The target was a type II toxin-antitoxin system death-on-curing family toxin from Alphaproteobacteria.

Target sequence: MGKRHYRVTWPDALRGHEEALRDGAASGILNENSVRSALARPYHGYHRFIHEKAAALVHGVATNHGFADGNKRTSLYLVELLLQRSGYELVEDDMAVADTIVAVAAGDIDYEALAQWFRERVVRAEGV

Starting nanobody, numbered sequentially along the chain: QVQLVESGGGMVQPGGSLRLSCAASGFSFRYRDMSWVRRAPGKGPEWVSVITGKEDKTSYADSVEGRFTISRDNAKNTLYLQMNSLKPEDTALYYCARGFFDDGKLSFLYWGQGTQVTVSS

Predicted starting complex, target first:
């Protein structure tokens, strides 16, 4: 599309992790470089469409284990931020989104399947 | 900035009613699952009710089913809890929360500051 996609940042990831701690997640960054690499992944030339960026982000953060705990919840926070600030909505209940992220973290859904899953559910916020 | 701002708490006698509101901003409210959670004095958080975003399906804790009704107005980005037939046991700080299931448990991404409900003679 012609509109630039929001680039998630390290502060965004830290904020998402802080929210995960409110539910008793263990605090800590096990590998800062792993988290930063996961955040950069959507913006390499392979991911032109928003649904591809969303999938790269979620797969990277949920499977990278860069935080001691809360990687799944952080991935949910970040993908919502990416979509919302890029002008898109995710048309799916949060419980179904969470189940999908759990499956990604467990290795049951790969990047290609996740990209298709997002393609079916991501719409422009304006309805066009 | 995500914000969840609860209101509508207060003091009521047993058998009374209150309606809680939660104004949401900073996220796309329409498709997000929303919950009410309460914290009684000296106790941990207790889930009260949830309403899903896409299908508006509702669920309630056994202790409040039949007395409380969760609802939402997506045009106003507002979550509601109608509380009827209030009991002293309902005394608590009530929070509006957004969350999801993780490993079979409801986990919350965001919480409000809460609104106090006190039921006493």
């Amino acid at each position: 599309m012609g509109k630039r996609h929001y680039r998630v940042t390290w502060p965004d990831a830290l904020r998402g992790h802080e929210e995960a701690l409110r539910d008793g997640a263990a605090s800590g960054i096990l590998n800062e470089n792993s988290v930063r690499s996961a955040l950069a992944r959507p913006y390499h030339g392979y991911h032109r469409f928003i649904h591809e960026k969303a999938a790269a982000l979620v797969h990277g953060v949920a499977t990278n284990h860069g935080f001691a705990d809360g990687n799944k919840r952080t991935s949910l926070y970040l993908v919502e931020l990416l979509l919302q600030r890029s002008g898109y909505e995710l048309v799916e209940d949060d419980m179904a989104v969470a189940d999908t992220i759990v499956a990604v973290a467990a290795g049951d859904i790969d990047y290609e399947a996740l990209a298709q899953w997002f393609r079916e559910r991501v719409v422009r916020a304006e309805g066009v | 900035q995500v914000q969840l701002v609860e209101s509508g708490g207060g003091m009521v006698q047993p058998g009374g009613s209150l309606r809680l509101s939660c104004a949401a901003s900073g996220f796309s409210f329409r498709y997000r699952d929303m919950s009410w959670v309460r914290r009684a004095p000296g106790k941990g958080p207790e889930w009260v009710s949830v309403i899903t975003g896409k299908e508006d399906k509702t669920s309630y804790a056994d202790s409040v089913e039949g007395r409380f009704t969760i609802s939402r107005d997506n045009a106003k980005n507002t979550l509601y809890l109608q509380m009827n037939s209030l009991k002293p046991e309902d005394t608590a700080l009530y929070y509006c929360a957004r969350g999801f299931f993780d490993d079979g448990k409801l986990s919350f991404l965001y919480w409000g500051q809460g609104t106090q409900v006190t039921v006493s003679s």

Nothing was measured in a laboratory: every structure and outcome here was a computational prediction.

## Round 1: G53S

The replacement G53S altered a CDR2 glycine that had no steady contact with the target. With it, the nanobody ended up a far stronger predicted binder, and the variant became the parent sequence. Ser53 only grazed target Asp93, while binder Arg30 gained a salt bridge to target Glu89, and binder Phe100 and Asp102 reached target Val102. The benefit may therefore have been indirect, through a shift in how the loops sat.

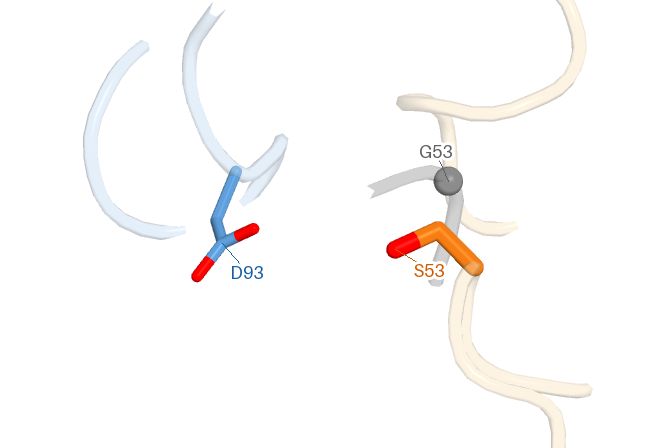
G53S beside target Asp93, with the old side chain in gray, the new one in orange and the target in blue. Here and below, any dashes link polar atoms that lie close in one sampled model; the text goes by what most predictions agree on, which may be fewer bonds.

## Round 2: F100L

F100L replaced a CDR3 ring that nestled among target Lys72, Arg73, Leu76, Ala98, Ile101 and Val102. Compared with the parent sequence, the variant was predicted to bind far more weakly. No reliable binding pose emerged. Leucine is hydrophobic too, but it probably could not fill this space as the broad, flat ring had.

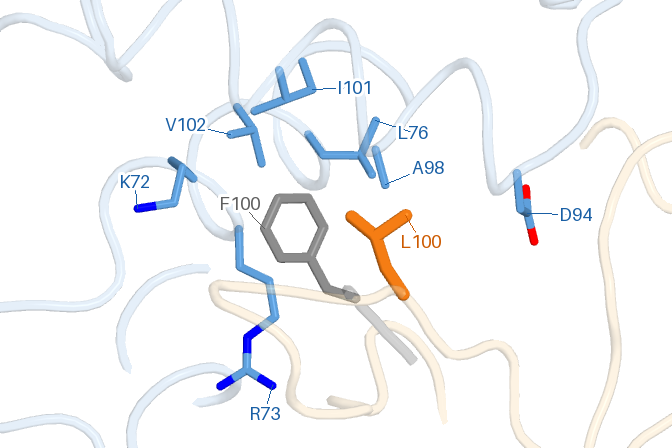
F100L among target Lys72, Arg73, Leu76, Ala98 and Ile101.

## Round 3: F100Q

F100Q put glutamine in place of the same ring, within that patch of target helices. Its predicted binding fell far short of the parent sequence's. The nanobody could not be placed with confidence, plausibly because a polar amide was a poor partner for the nonpolar surfaces there.

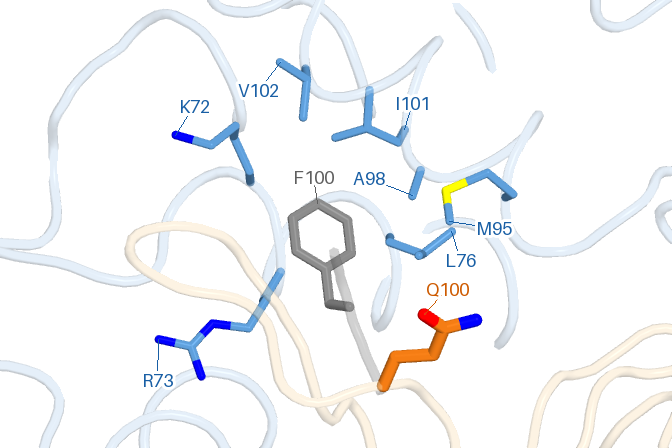
F100Q laid onto the parent's pose, with target Leu76, Ala98, Ile101 and Val102.

## Round 4: S107Y

S107Y enlarged a CDR3 serine that rested against target Arg73. The swap left a much weaker predicted binder. Tyr107 touched target Asp23 as well as Arg73, but neighboring binder Phe108 lost its backbone hydrogen bond to Arg73, and binder Phe100 left target Val102. The bulky ring may have nudged the loop out of position.

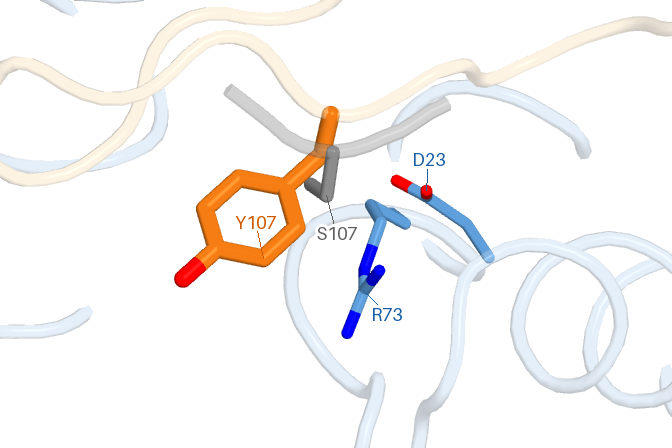
S107Y beside target Asp23 and Arg73.

## Round 5: F100W

F100W offered a larger aromatic group to the patch around target Leu76 and Ile101 where binder Phe100 sat. Against the parent sequence, the variant was expected to bind more weakly. Trp100 kept most of the old packing but missed target Val102. The penalty was milder than with leucine or glutamine, suggesting that the site preferred a ring, ideally of phenylalanine's size.

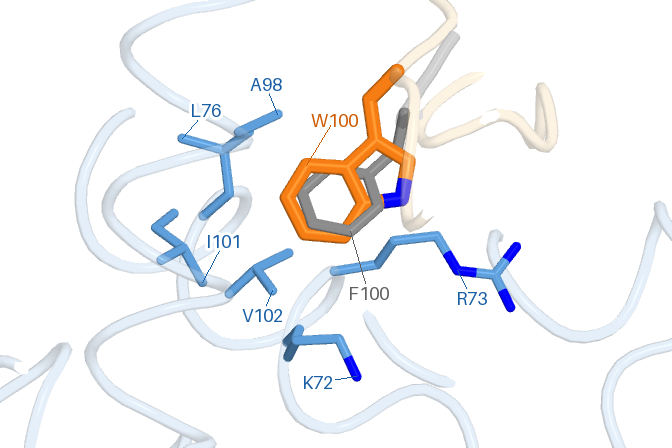
F100W among target Lys72, Arg73, Leu76, Ala98, Ile101 and Val102.

## Round 6: R98H, L109R and Y110R

R98H, L109R and Y110R all fell in CDR3. Arg98 had formed salt bridges with target Glu80 and Asp94, Leu109 had leaned on target Arg73 and Leu76, and Tyr110 on target Glu19. In predicted binding, the variant greatly underperformed the parent sequence, and its pose was uncertain. Lost salt bridges or a new positive charge near target Arg73 could have contributed, but this round did not separate the causes.

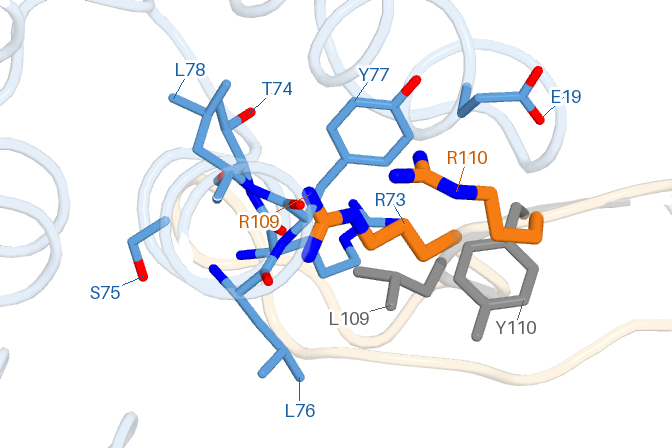
L109R and Y110R laid onto the parent's pose, with target Glu19, Arg73, Leu76 and Tyr77.

## Round 7: F108D

F108D changed a CDR3 residue whose backbone hydrogen-bonded to target Asp23 and Arg73. With aspartate swapped in, the nanobody became a far weaker predicted binder, lacking a dependable pose. Repulsion from target Asp23 was one possible cause, and loss of a ring that supported the loop was another.

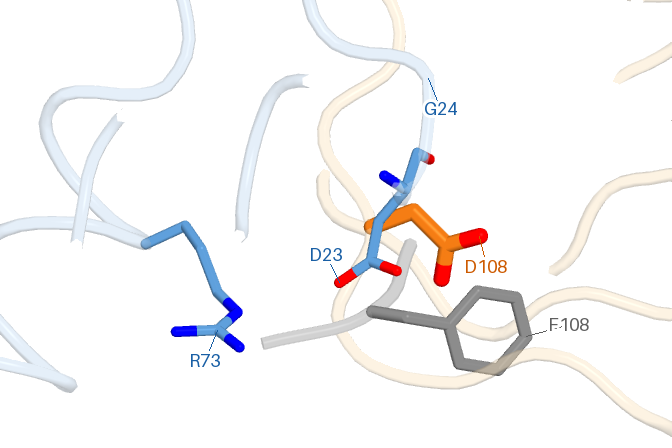
F108D near target Asp23, Gly24 and Arg73.

## Round 8: R98P

R98P replaced the binder arginine that bridged target Glu80 and Asp94. Relative to the parent sequence, the variant was computed to bind far more weakly, and no trustworthy complex resulted. Proline offered no charge to either acid and may also have distorted the base of CDR3.

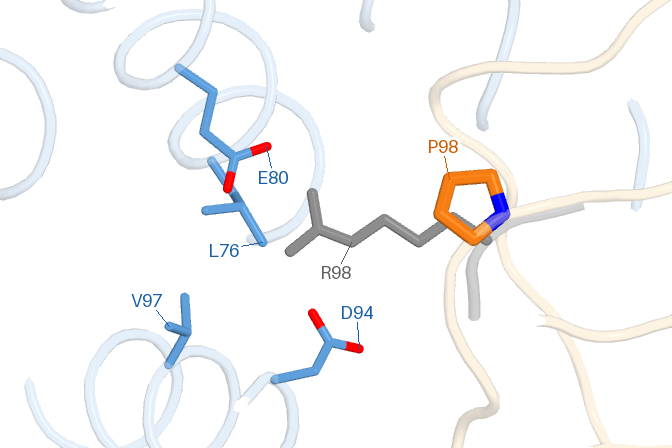
R98P laid onto the parent's pose, with target Leu76, Glu80, Asp94 and Val97.

## Round 9: G26Q, D33S and R98Y

This round combined G26Q and D33S in CDR1 with R98Y. Binder Gly26 had brushed target Gln84, binder Asp33 had lain against target Asp94, and binder Arg98 had paired with target Glu80 and Asp94. Predicted binding trailed the parent sequence's by a wide margin, with no settled pose. Losing the arginine's salt bridges was a likely cause, though the other replacements could have shared the blame.

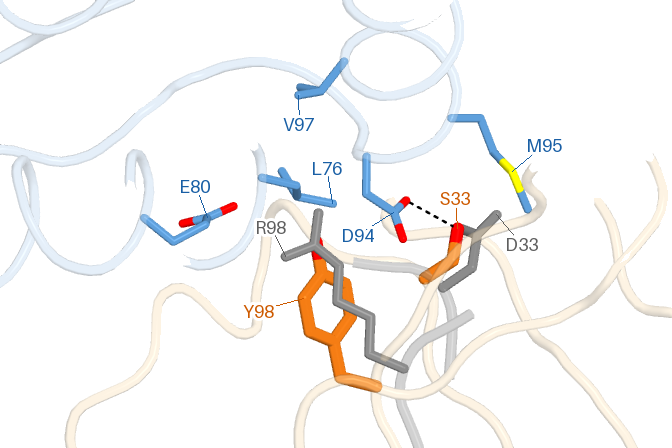
R98Y and D33S near target Glu80, Asp94 and Met95.

## Round 10: Y110K

Y110K replaced the CDR3 tyrosine lying against target Glu19. The exchange produced a much weaker predicted binder whose position on the target was unresolved. Although lysine can pair with glutamate, it apparently could not stand in for the ring's packing surface.

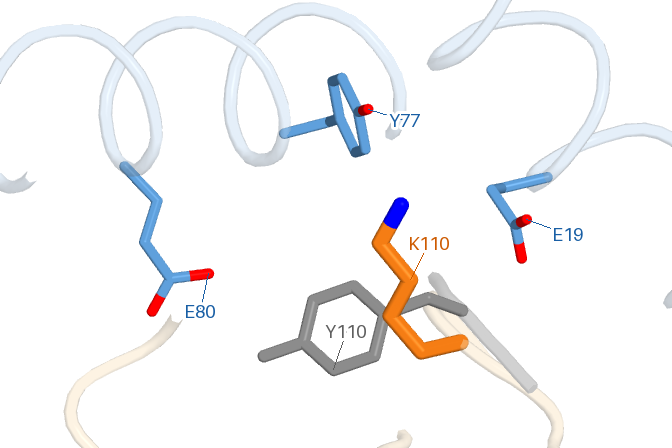
Y110K with target Glu19, Tyr77 and Glu80.

## Round 11: F108Q

F108Q placed a neutral, polar side chain where the binder's backbone met target Asp23 and Arg73. Set against the parent sequence, the variant was predicted to bind far more weakly and had no convincing pose. Charge repulsion alone thus could not explain both this result and F108D. More likely, the ring helped hold the loop in shape.

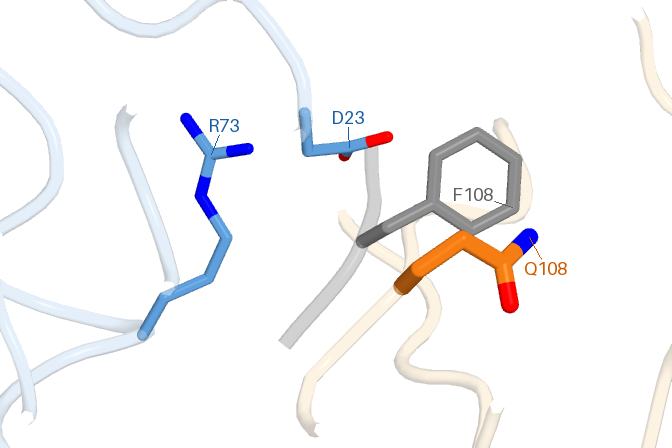
F108Q beside target Asp23 and Arg73.

## Round 12: G26I, Y31M and D33Y

G26I, Y31M and D33Y changed CDR1 together. Gly26 had skimmed target Gln84, Tyr31 had touched target Val91 and shared a backbone hydrogen bond with target Asp94, and Asp33 had sat close to that same acid. The variant outperformed the parent sequence in predicted binding and took its place.

Binder Tyr33 hydrogen-bonded to target Asp93 and, through its backbone, to Asp94, while packing along both and Met95. Binder Met31 kept the old contacts and added target Glu92, whereas binder Ile26 found no steady partner. Trading a repelling charge for a hydrogen-bonding ring plausibly helped, but none of these replacements was tested alone.

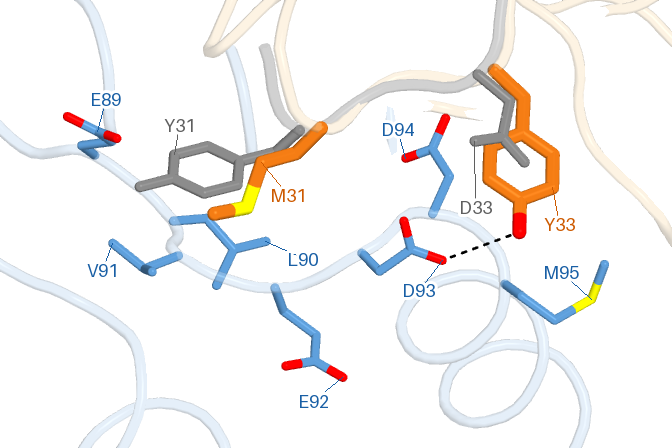
Y31M and D33Y along the target stretch from Glu89 to Met95.

## Round 13: G99A

G99A added a methyl group to a CDR3 glycine in marginal contact with target Asp94. The nanobody ended up a stronger predicted binder, and this variant became the parent sequence. Ala99 still hardly touched Asp94, so its own contacts did not explain the gain. Alanine may have steadied the loop between binder Arg98 and Phe100.

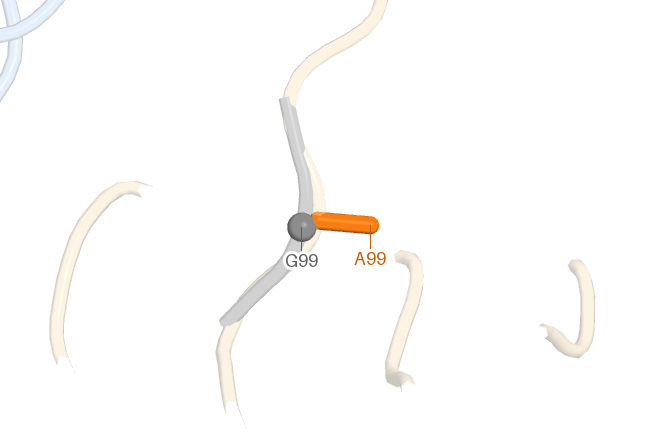
G99A, with no target residue close enough to be drawn.

## Round 14: F27I, F101W and D102W

F27I in CDR1 came with F101W and D102W in CDR3. Phe27 had contacted target Gln84, Glu89, Ala125 and Val128, Phe101 had rested on target Met95, and Asp102 had formed a salt bridge with target Lys72. Versus the parent sequence, the variant was expected to bind far more weakly.

Binder Ile27 and Trp101 kept most of the earlier contacts. Binder Trp102, unable to form the salt bridge, spread over a patch including target Lys72, Ala98 and Ile101, all of which binder Phe100 lost. It may have crowded that ring out, although its effect was not isolated.

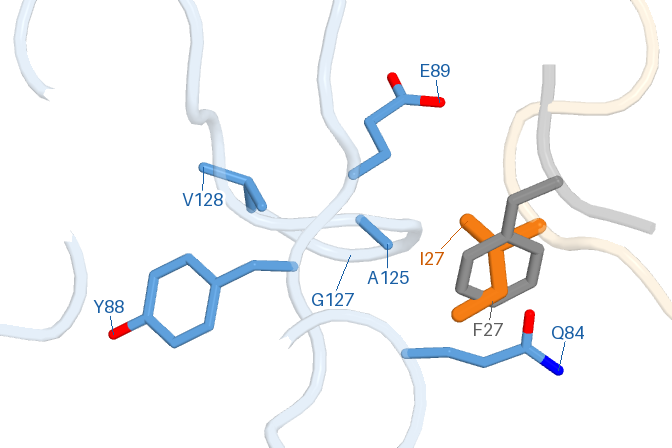
F27I near target Gln84, Glu89, Ala125 and Val128.

## Round 15: R98H

R98H, this time alone, replaced the binder arginine paired with target Glu80 and Asp94. Modelled binding lagged far behind the parent sequence's. His98 hydrogen-bonded to Asp94 and lay against it, but the salt bridges were gone. Shorter and mostly uncharged, histidine probably could not satisfy the two acids.

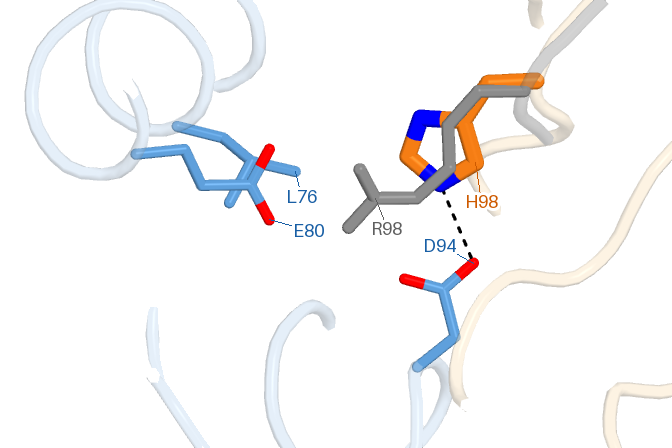
R98H with target Leu76, Glu80 and Asp94.

## Round 16: Y33D, F101L and S107F

Y33D, F101L and S107F were made together. In the binder, Tyr33 had lain along target Asp93 to Met95, Phe101 against target Met95, and Ser107 against target Arg73. The swaps gave a far weaker predicted binder. Asp33 kept only its backbone hydrogen bond to target Asp94, Leu101 merely grazed target Ala98, and Phe107 stayed on Arg73. Restored repulsion, lost packing and bulk at position 107 could each have played a part.

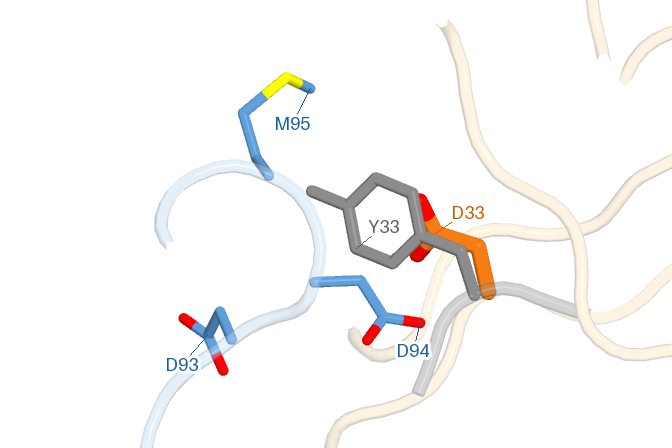
Y33D beside target Asp93, Asp94 and Met95.

## Round 17: S28T, M31Y and F108Y

This round brought S28T, M31Y and F108Y. In the binder, Ser28 had hydrogen-bonded to target Glu89, Met31 had packed against target Val91 and Glu92, and the Phe108 backbone had bonded to target Arg73. The variant and the parent sequence were predicted to bind about equally, and the parent was kept.

Thr28 touched Glu89 without the hydrogen bond, Tyr31 added target Asp93, and Tyr108 traded its backbone bond for packing on target Asp23. The result fitted a need for a ring at 108 and some freedom at 31, though opposing effects might have cancelled.

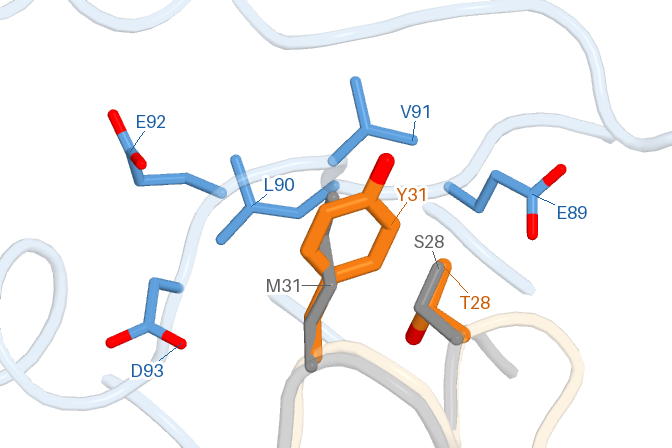
M31Y and S28T along target Glu89 to Asp93.

## Round 18: R98D

R98D reversed the charge of the binder residue bridging target Glu80 and Asp94. The variant's predicted binding fell far below the parent sequence's, and no reliable pose was found. An acid facing two other acids most likely turned attraction into repulsion.

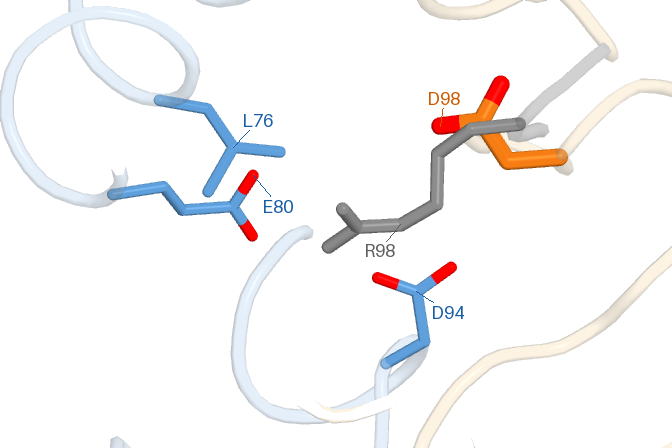
R98D with target Leu76, Glu80 and Asp94.

## What the predictions favored

The best design came from round 13. It carried G26I, Y31M, D33Y, G53S and G99A, had a confidently modelled interface, and was predicted to bind far better than the start.

Final sequence: QVQLVESGGGMVQPGGSLRLSCAASIFSFRMRYMSWVRRAPGKGPEWVSVITSKEDKTSYADSVEGRFTISRDNAKNTLYLQMNSLKPEDTALYYCARAFFDDGKLSFLYWGQGTQVTVSS

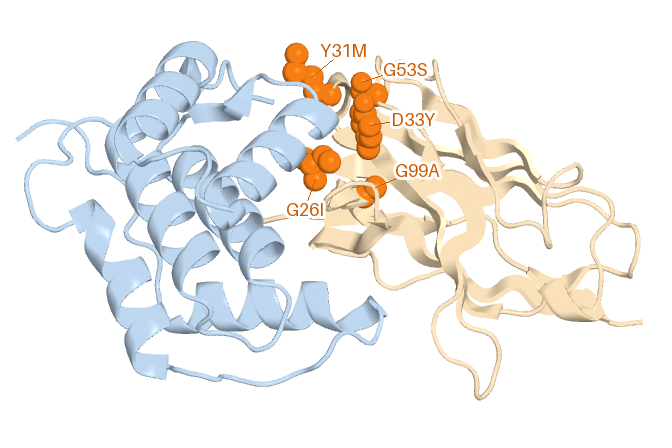
The whole final complex, with the target in pale blue, the binder in pale orange and side chains that differ from the start as orange spheres.

In the binder's CDR3, the predictions favored arginine at 98 to pair with target Glu80 and Asp94, and phenylalanine at 100 to fit the helical patch around target Leu76, Ala98 and Ile101. They preferred alanine to glycine between them, a small residue at 107, and aromatic rings at 108 and 110. Facing the acidic target stretch from Glu92 to Asp94, they favored neutral hydrogen-bonding side chains: serine at binder position 53 and, on the evidence of combined replacements only, tyrosine at 33. Binder positions 28 and 31 appeared more tolerant.

The changes to avoid, by these predictions, were removing the positive charge at 98, resizing the ring at 100, and exchanging the rings at 100, 108 or 110 for nonaromatic side chains. Bulk at 107 was also disfavored, as were, less certainly, bulk at 102 and an acid at 33.